# A nanobody against (4S)-4-hydroxy-5-phosphonooxypentane-2,3-dione isomerase

A proline at the start of a helix marked the site on the target, (4S)-4-hydroxy-5-phosphonooxypentane-2,3-dione isomerase. Its ring lay in a nonpolar patch bordered by acidic and other polar residues.

Target sequence: MFAVVVTLNFDPATEDEFMPLMRENVRATFHNEPGCHQFDLCTDPDRPGEVFLYETYEDAAAFQTHLKTPHFLAFDAAVQHLVTGRDVRTFVNVSAHPNPNAATQ

Starting nanobody (VHH): DVQLVESGGGLVQPGGSLRLSCAASGFTFSDYVMGWFRQAPGKEREFIGAISADGSDTFYAVSEKGRFTISRDNSKNTLYLQMNSLRPEDTAVYYCAALYVDEGTYTPITYWGQGTLVTVSS

Predicted structure:
């Protein structure tokens, strides 16, 4: 398991442009990338103009595949003029506790 | 220098078809994901679709509903957009783009073409 933690900042005045693009990126990643196991989009009303992403992948190669997908690169290009800050961290060691209800998948 | 030059734009009747081309030079075309975007007067630039470096995978904006097809010929360093069933709302300047992310910094890199005008009018 390979974890990716992303913080993106954008001008809060552009939320109506940024957020639909971000939600489509999340949807397309789950739809098109079997190597993506989790992709949580987090926001907090006390911190407008900030999104936090918690992503897990099969391995580092699955994350590299994500970075080269048409849907991710389309998103990245579309929001570049809106993004004011970006922080990406990766973790190769993840101690996960599986959700006991996931057996219905 | 990286250059992307679109061609094939022009005036077309509603319901008609056009095929746009994008000639690439100054970089290794087959290493890059390519995309098509458009910008109508007074509107934001809008994503149309993108195609993987080897051409095996495509991703389209939901709004296109299958009227547009992206393809590439890596032997000719050329990207294509086939547009069918054109409507007046498709009137825009169409841009090709080369897309990637720097793996060390995760910084997005986009190279834009000059654009080609498509006008759909009776």
């Amino acid at each position: 398991m390979f974890a990716v933690v992303v913080t993106l900042n954008f001008d809060p005045a552009t939320e109506d442009e940024f957020m639909p693009l971000m939600r489509e990126n999340v949807r397309a990643t789950f739809h098109n990338e079997p190597g993506c196991h989790q992709f949580d989009l987090c926001t907090d009303p006390d911190r407008p103009g900030e999104v936090f992403l918690y992503e897990t992948y099969e391995d580092a190669a699955a994350f590299q595949t994500h970075l080269k997908t048409p849907h991710f690169l389309a998103f990245d290009a579309a929001v570049q003029h809106l993004v004011t800050g970006r922080d990406v961290r990766t973790f190769v060691n993840v101690s996960a506790h599986p959700n006991p209800n996931a057996a219905t998948q | 220098d990286v250059q992307l030059v679109e061609s094939g734009g022009g005036l077309v009747q509603p319901g008609g078809s056009l095929r746009l081309s994008c000639a690439a030079s100054g970089f290794t075309f087959s290493d890059y994901v390519m995309g098509w975007f458009r910008q109508a007067p007074g509107k934001e630039r809008e994503f149309i679709g993108a195609i993987s470096a080897d051409g095996s995978d495509t991703f389209y904006a939901v709004s296109e509903k299958g009227r547009f097809t992206i393809s590439r010929d890596n032997s000719k360093n050329t990207l294509y957009l086939q547009m069918n069933s054109l409507r007046p709302e498709d009137t825009a300047v169409y841009y090709c783009a080369a897309l990637y992310v720097d793996e060390g910094t995760y910084t997005p890199i986009t190279y834009w073409g000059q654009g080609t005008l498509v006008t759909v009018s009776s």

All structures and binding effects here were computed, not measured. Numbering runs sequentially along each chain, without an antibody scheme.

The binder initially surrounded that proline, Pro70, with Val33 from its first binding loop (CDR1) and Ala50, Ser52, Asp57 and Phe59 from CDR2. CDR3 covered a neighbouring surface that included target Leu67, Phe72 and Leu73. Each round altered the incumbent, the best design so far, and was judged against it.

## Round 1: I51F

With I51F, binding would probably be compromised, so the starting design stayed. This CDR2 position only grazed target Pro70, whether as isoleucine or phenylalanine. Elsewhere, binder Phe59 lost target Glu24, while binder Glu103 and Tyr106 gained target Gln64 and Thr90, respectively. The larger ring may have acted indirectly by shifting the loop.

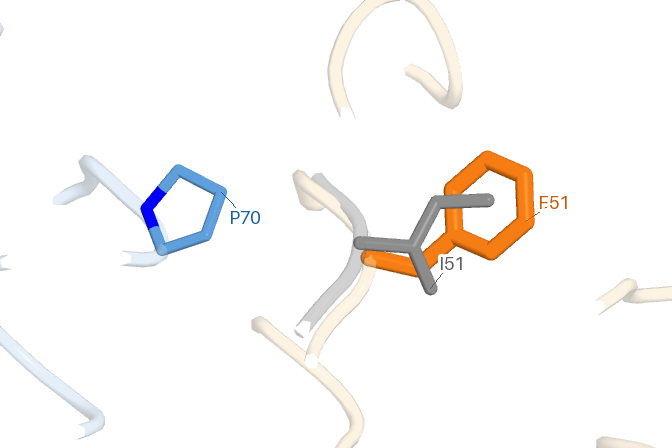
I51F beside target Pro70, with the old side chain gray, the new one orange and the target blue. Each close-up shows one of several predicted models, with close polar atoms joined by dashes; some don't hold up in repeat predictions, and the text doesn't count them.

## Round 2: I51F/L99Y

I51F/L99Y was predicted to destabilize the complex and was dropped. In CDR3, Tyr99 kept the leucine's contact with target Leu73 and added Phe72. Binder Phe51 remained peripheral, however, and the Phe59 contact with target Glu24 was again lost, as was that of binder Pro108 with target Gln80. The tyrosine's own effect could not be separated.

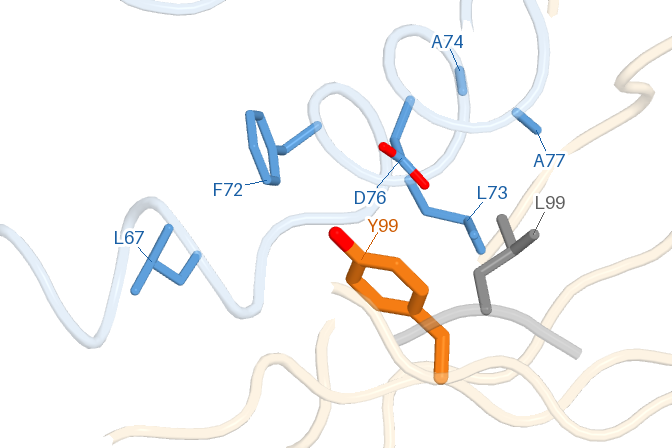
L99Y with target Phe72, Leu73 and their neighbours.

## Round 3: V101I/E103L

V101I/E103L moved predicted binding up, and the pair entered the incumbent. In CDR3, Val101 had rested on target Phe72, whereas Ile101 also reached Leu67 and Leu73. Binder Glu103 had skimmed target Gln64 and Lys68, whereas Leu103 settled against Leu67. Together, the changes plausibly shielded more of this hydrophobic patch from water.

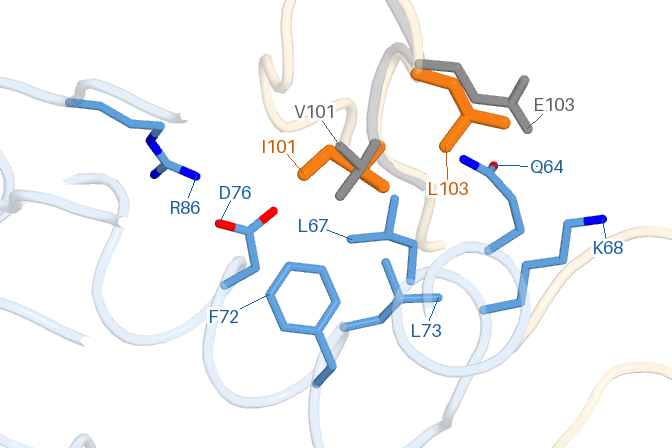
V101I/E103L among target Gln64, Leu67, Lys68, Phe72 and Leu73.

## Round 4: I51R/Y106E

Put simply, I51R/Y106E was expected to make the binder stick less tightly, and it was discarded. CDR3 Tyr106 had lain against target Phe63, Leu67 and Val88, but glutamate only brushed Phe63 and Val88. Binder Arg51, like isoleucine, scarcely met target Pro70. A carboxylate is a poor partner for nonpolar groups, although either change could have contributed.

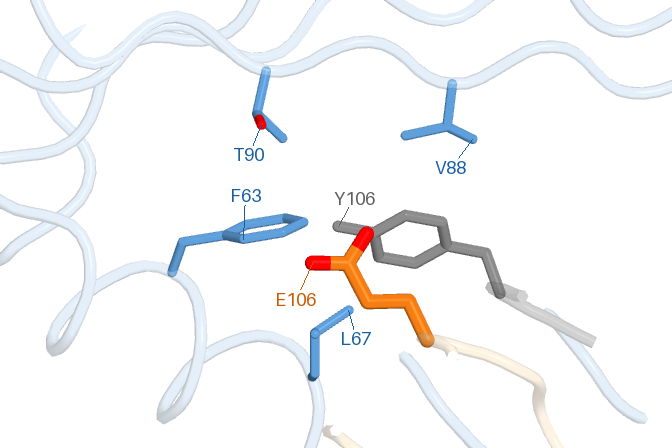
Y106E with target Phe63, Leu67, Val88 and Thr90.

## Round 5: F59W/L103Y

If F59W/L103Y were adopted, binding would probably suffer, so the incumbent stood. Binder Trp59 covered the same target residues as phenylalanine: Glu24, Ala28, Pro70 and His71. Binder Tyr103 kept target Leu67 and added Gln64 and Lys68, while framework Val62 lost target Glu24. The contacts did not clearly explain why the larger pair fared worse.

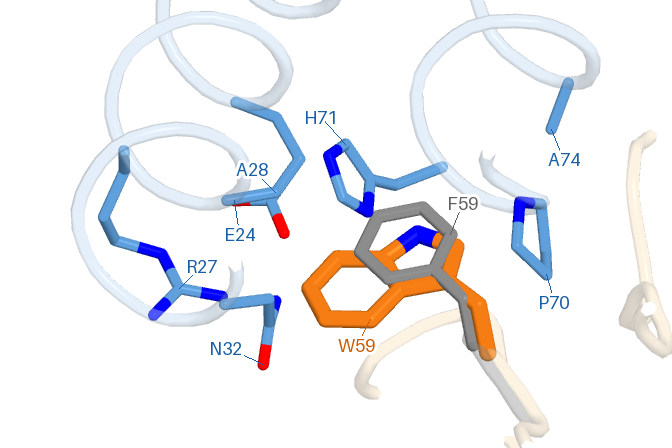
F59W with target Glu24, Ala28, Pro70, His71 and their neighbours.

## Round 6: A50V/F59L

The computed outcome of A50V/F59L was a less stable complex, and neither change was kept. Binder Val50 retained target Pro70 and added Ala74. Leu59, however, gave up the ring's packing against target Glu24, Ala28, Pro70 and His71, merely skirting Pro70 and Ala74. A flat aromatic face may have bridged these helices better than a branched chain could.

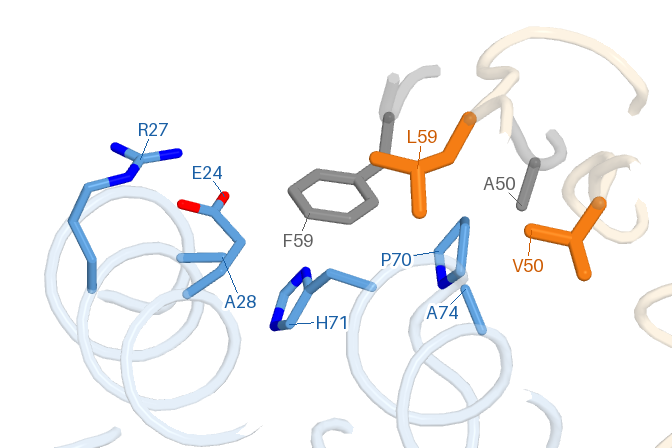
A50V/F59L near target Glu24, Ala28, Pro70, His71 and Ala74.

## Round 7: L103E/P108V

L103E/P108V sent modelled binding down against the incumbent, which remained. Restoring binder Glu103 removed its packing on target Leu67. In CDR3, Pro108 had met target Asp76, Gln80 and Arg86, whereas valine met Leu73 and Asp76 and made backbone hydrogen bonds to Asp76 and Gln80. Binder Ile101 also lost target Leu73. The new bonds apparently did not repay the lost packing or proline's rigidity.

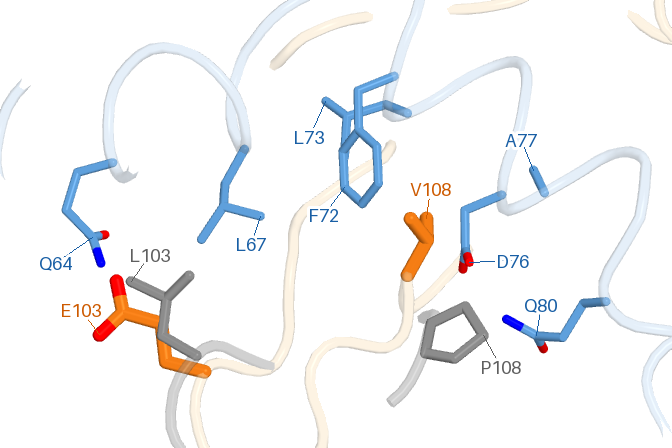
L103E/P108V with target Gln64, Leu67, Leu73, Asp76 and Gln80.

## Round 8: Y106L/T110Y

Y106L/T110Y was predicted to make the binder hold more tightly, and both changes were carried forward. Late in CDR3, Thr110 had hardly reached target Ala77 and Gln80. Tyr110 lay against both and against Asp76, to which it also formed a hydrogen bond. Binder Leu106 kept target Val88 but surrendered Phe63 and Leu67. The contacts pointed toward the new tyrosine, though this round alone could not assign credit.

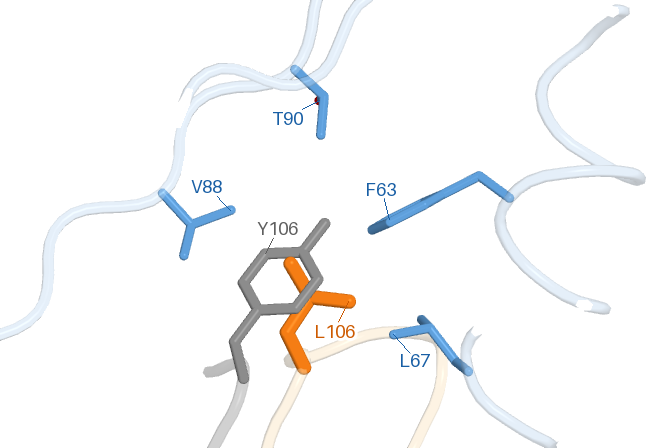
Y106L with target Phe63, Leu67, Val88 and Thr90.

## Round 9: L106F/P108H

With L106F/P108H, binding would probably be severely compromised, and the pair was rejected. Binder Phe106 added target Phe63 to Val88. Binder His108, replacing a now marginal proline, met target Phe72 and hydrogen-bonded to Asp76. Yet binder Phe37, Phe59 and Leu99 lost target Ala78, Ala28 and Ala77, respectively. Local bulk may have unseated the wider interface.

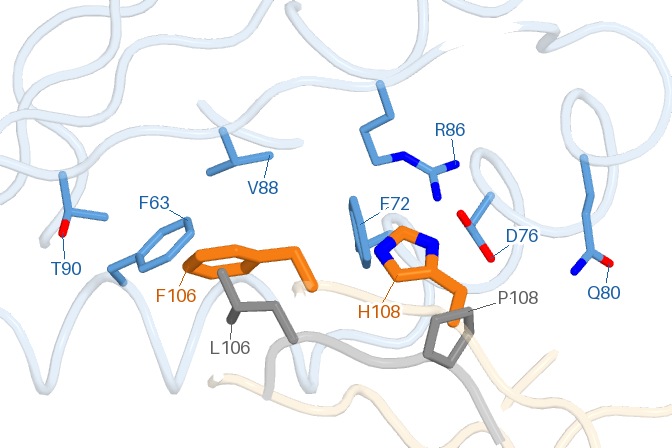
L106F/P108H with target Phe63, Phe72, Asp76 and Val88.

## Round 10: I101V/Y110T

I101V/Y110T greatly destabilized the modelled complex and was not retained. Binder Val101 kept target Leu67 and Phe72 but no longer reached Leu73. Binder Thr110 hydrogen-bonded to target Gln80, in place of the tyrosine's bond to Asp76 and its packing along the helix. Shortening both side chains probably left that helix poorly covered.

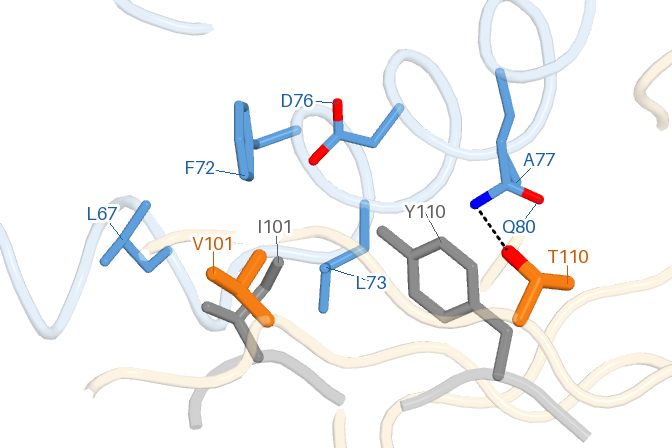
I101V/Y110T with target Leu67, Phe72, Leu73, Asp76, Ala77 and Gln80.

## Round 11: Y110T

Y110T alone lowered predicted binding, so Tyr110 stayed. Threonine again offered a hydrogen bond to target Gln80 but lost the bond to Asp76 and the packing on Asp76, Ala77 and Gln80. This isolated the value of tyrosine, whose ring and hydroxyl seemed suited to a partly polar surface. The milder loss than in round 10 suggested that binder Ile101 mattered too.

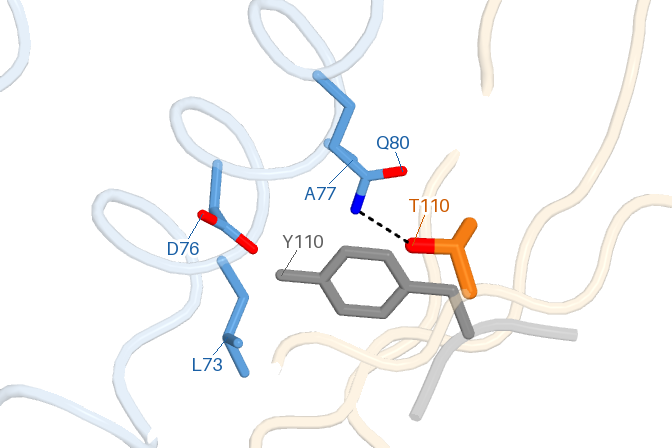
Y110T with target Leu73, Asp76, Ala77 and Gln80.

## Round 12: S52E

In short, S52E was expected to make the binder stick far less tightly, and serine was kept. Both side chains touched target Pro70, and binder Trp112 even gained target Ala77, so the contacts left the loss unexplained. Possibly a long, charged group was costly to confine beside the proline and the binder's own Asp57.

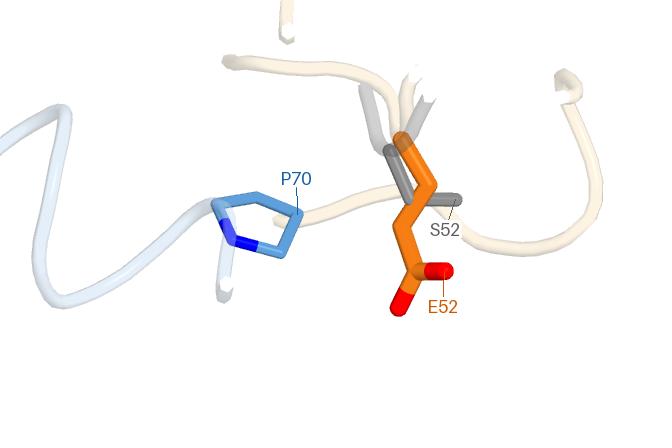
S52E beside target Pro70.

## Round 13: Y100R

With Y100R, binding would probably be improved, and the change joined the incumbent. This CDR3 position only brushed target Leu73 before and after, so direct contacts offered no explanation. Arginine's positive charge might have complemented the site's acidic residues at a distance, but no salt bridge appeared.

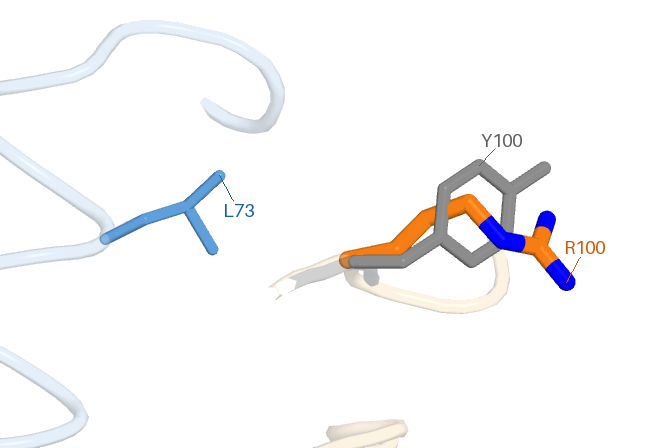
Y100R beside target Leu73.

## Round 14: V33M/R100F

The predicted outcome of V33M/R100F was a much less stable complex, leaving the incumbent in place. Binder Met33 added target Ala74 to Pro70 and Leu73, while binder Phe100 stayed at the margin. Binder Ala50 lost target Pro70, and binder Phe59 lost target Glu24. Methionine may have displaced CDR2, and removing arginine may have compounded the cost.

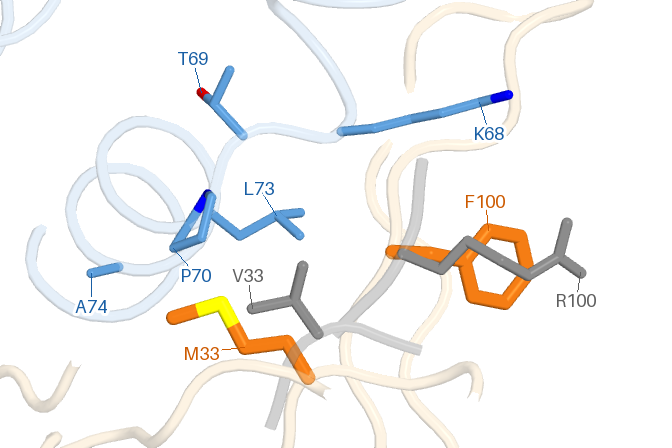
V33M/R100F with target Pro70, Leu73, Ala74 and their neighbours.

## Round 15: S52N/L99P

S52N/L99P drove computed binding sharply down and was set aside. Binder Asn52 still met target Pro70, while binder Pro99 kept target Leu73 but lost Ala77. Binder Phe59 also parted from target Glu24 and Ala28. Proline could have distorted the base of CDR3, or asparagine could have crowded CDR2.

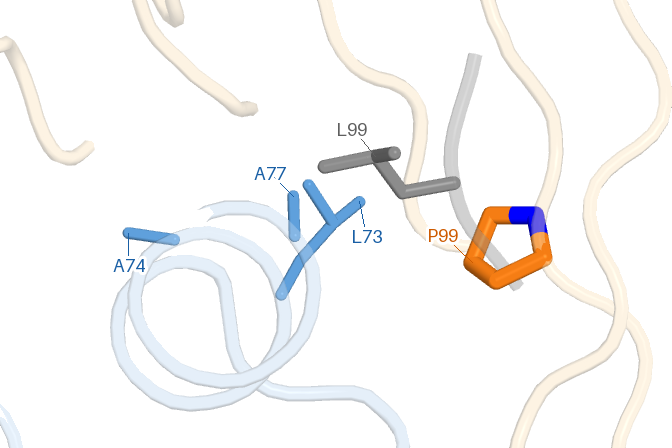
L99P with target Leu73, Ala74 and Ala77.

## Round 16: V33I/Y110E

V33I/Y110E was predicted to make the binder hold far less tightly and was dropped. Binder Ile33 added target Lys68 and Thr69 to the valine's contacts. Glu110, however, forfeited the tyrosine's hydrogen bond and its packing on target Leu73, Asp76, Ala77 and Gln80, placing a negative charge near Asp76. Repulsion combined with lost packing was the likeliest reading.

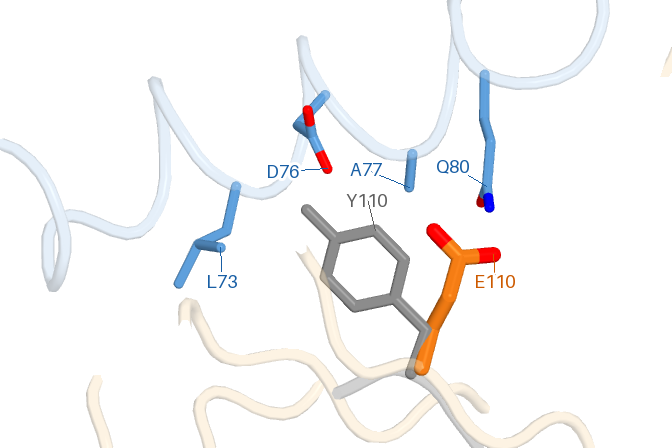
Y110E with target Leu73, Asp76, Ala77 and Gln80.

## Round 17: I51L/L99V

If I51L/L99V were made, binding would probably be greatly impaired, so neither change advanced. Binder Leu51 remained at the fringe of target Pro70, and the shorter Val99 held target Leu73 but lost Ala77. Binder Val33 and Ile101 also lost target Pro70 and Phe72, respectively. Even conservative changes in length and branching appeared able to disturb how the loops sat.

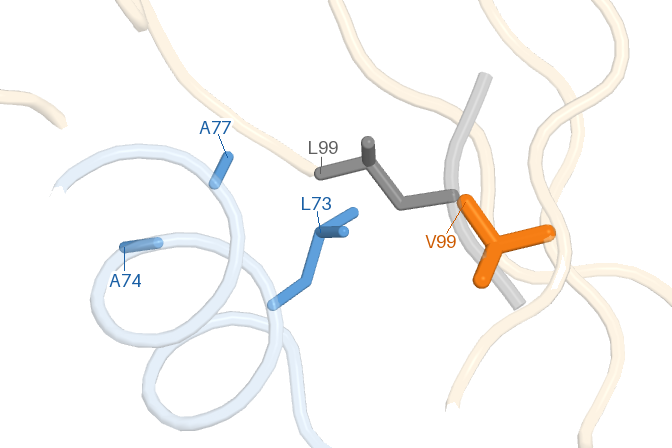
L99V with target Leu73, Ala74 and Ala77.

## Round 18: I101V/Y110I

I101V/Y110I was computed to destabilize the complex, and the incumbent stood. Binder Val101 again lost target Leu73. Binder Ile110 kept target Ala77 and Gln80 but lost Leu73 and Asp76, including the hydrogen bond. Nonpolar bulk seemed to replace only part of what tyrosine supplied.

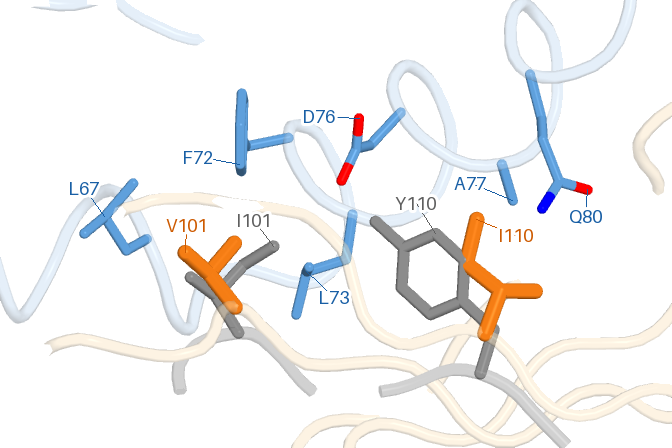
I101V/Y110I with target Leu67, Phe72, Leu73, Asp76, Ala77 and Gln80.

## The resulting design

The best design was the incumbent from round 13, carrying Y100R/V101I/E103L/Y106L/T110Y. Its predicted binding was far better than that of the start, and its interface was modelled with confidence.

Final sequence: DVQLVESGGGLVQPGGSLRLSCAASGFTFSDYVMGWFRQAPGKEREFIGAISADGSDTFYAVSEKGRFTISRDNSKNTLYLQMNSLRPEDTAVYYCAALRIDLGTLTPIYYWGQGTLVTVSS

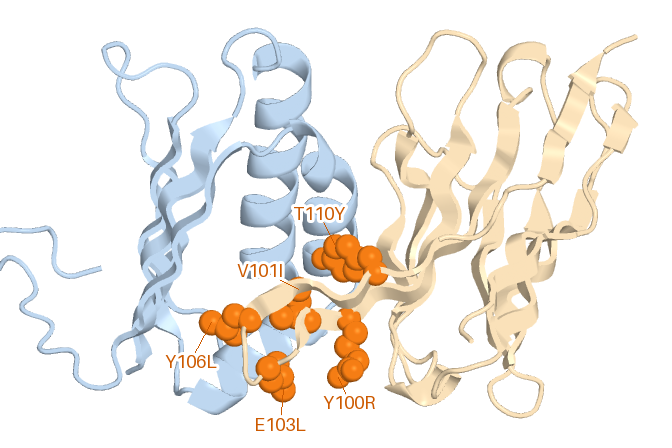
The final complex, with the target pale blue, the binder pale orange and side chains that differ from the start as orange spheres.

## What this target wants from a binder

The predictions favored close nonpolar coverage of target Leu67, Phe72, Leu73 and Ala77, supplied by binder Leu99, Ile101 and Leu103. They also favored tyrosine at binder position 110, which could lie along the helix and hydrogen-bond to target Asp76. Arginine was preferred at position 100 despite scant contact, while Leu106 was carried along without a demonstrated benefit of its own.

Around target Pro70, the favored arrangement was compact binder Val33, Ala50 and Ser52 alongside Asp57, with Phe59 bridging to target Glu24 and Ala28. Every design that replaced binder Ile51 fared worse, although that residue hardly met the target.

The predictions argued against glutamate at binder position 52 and, from paired changes only, at 103, 106 and 110. They likewise disfavored designs that shortened positions 99, 101 or 110, or replaced Pro108. Larger side chains often gained local contacts while others were lost elsewhere, so added bulk was best judged by the fit of the whole interface.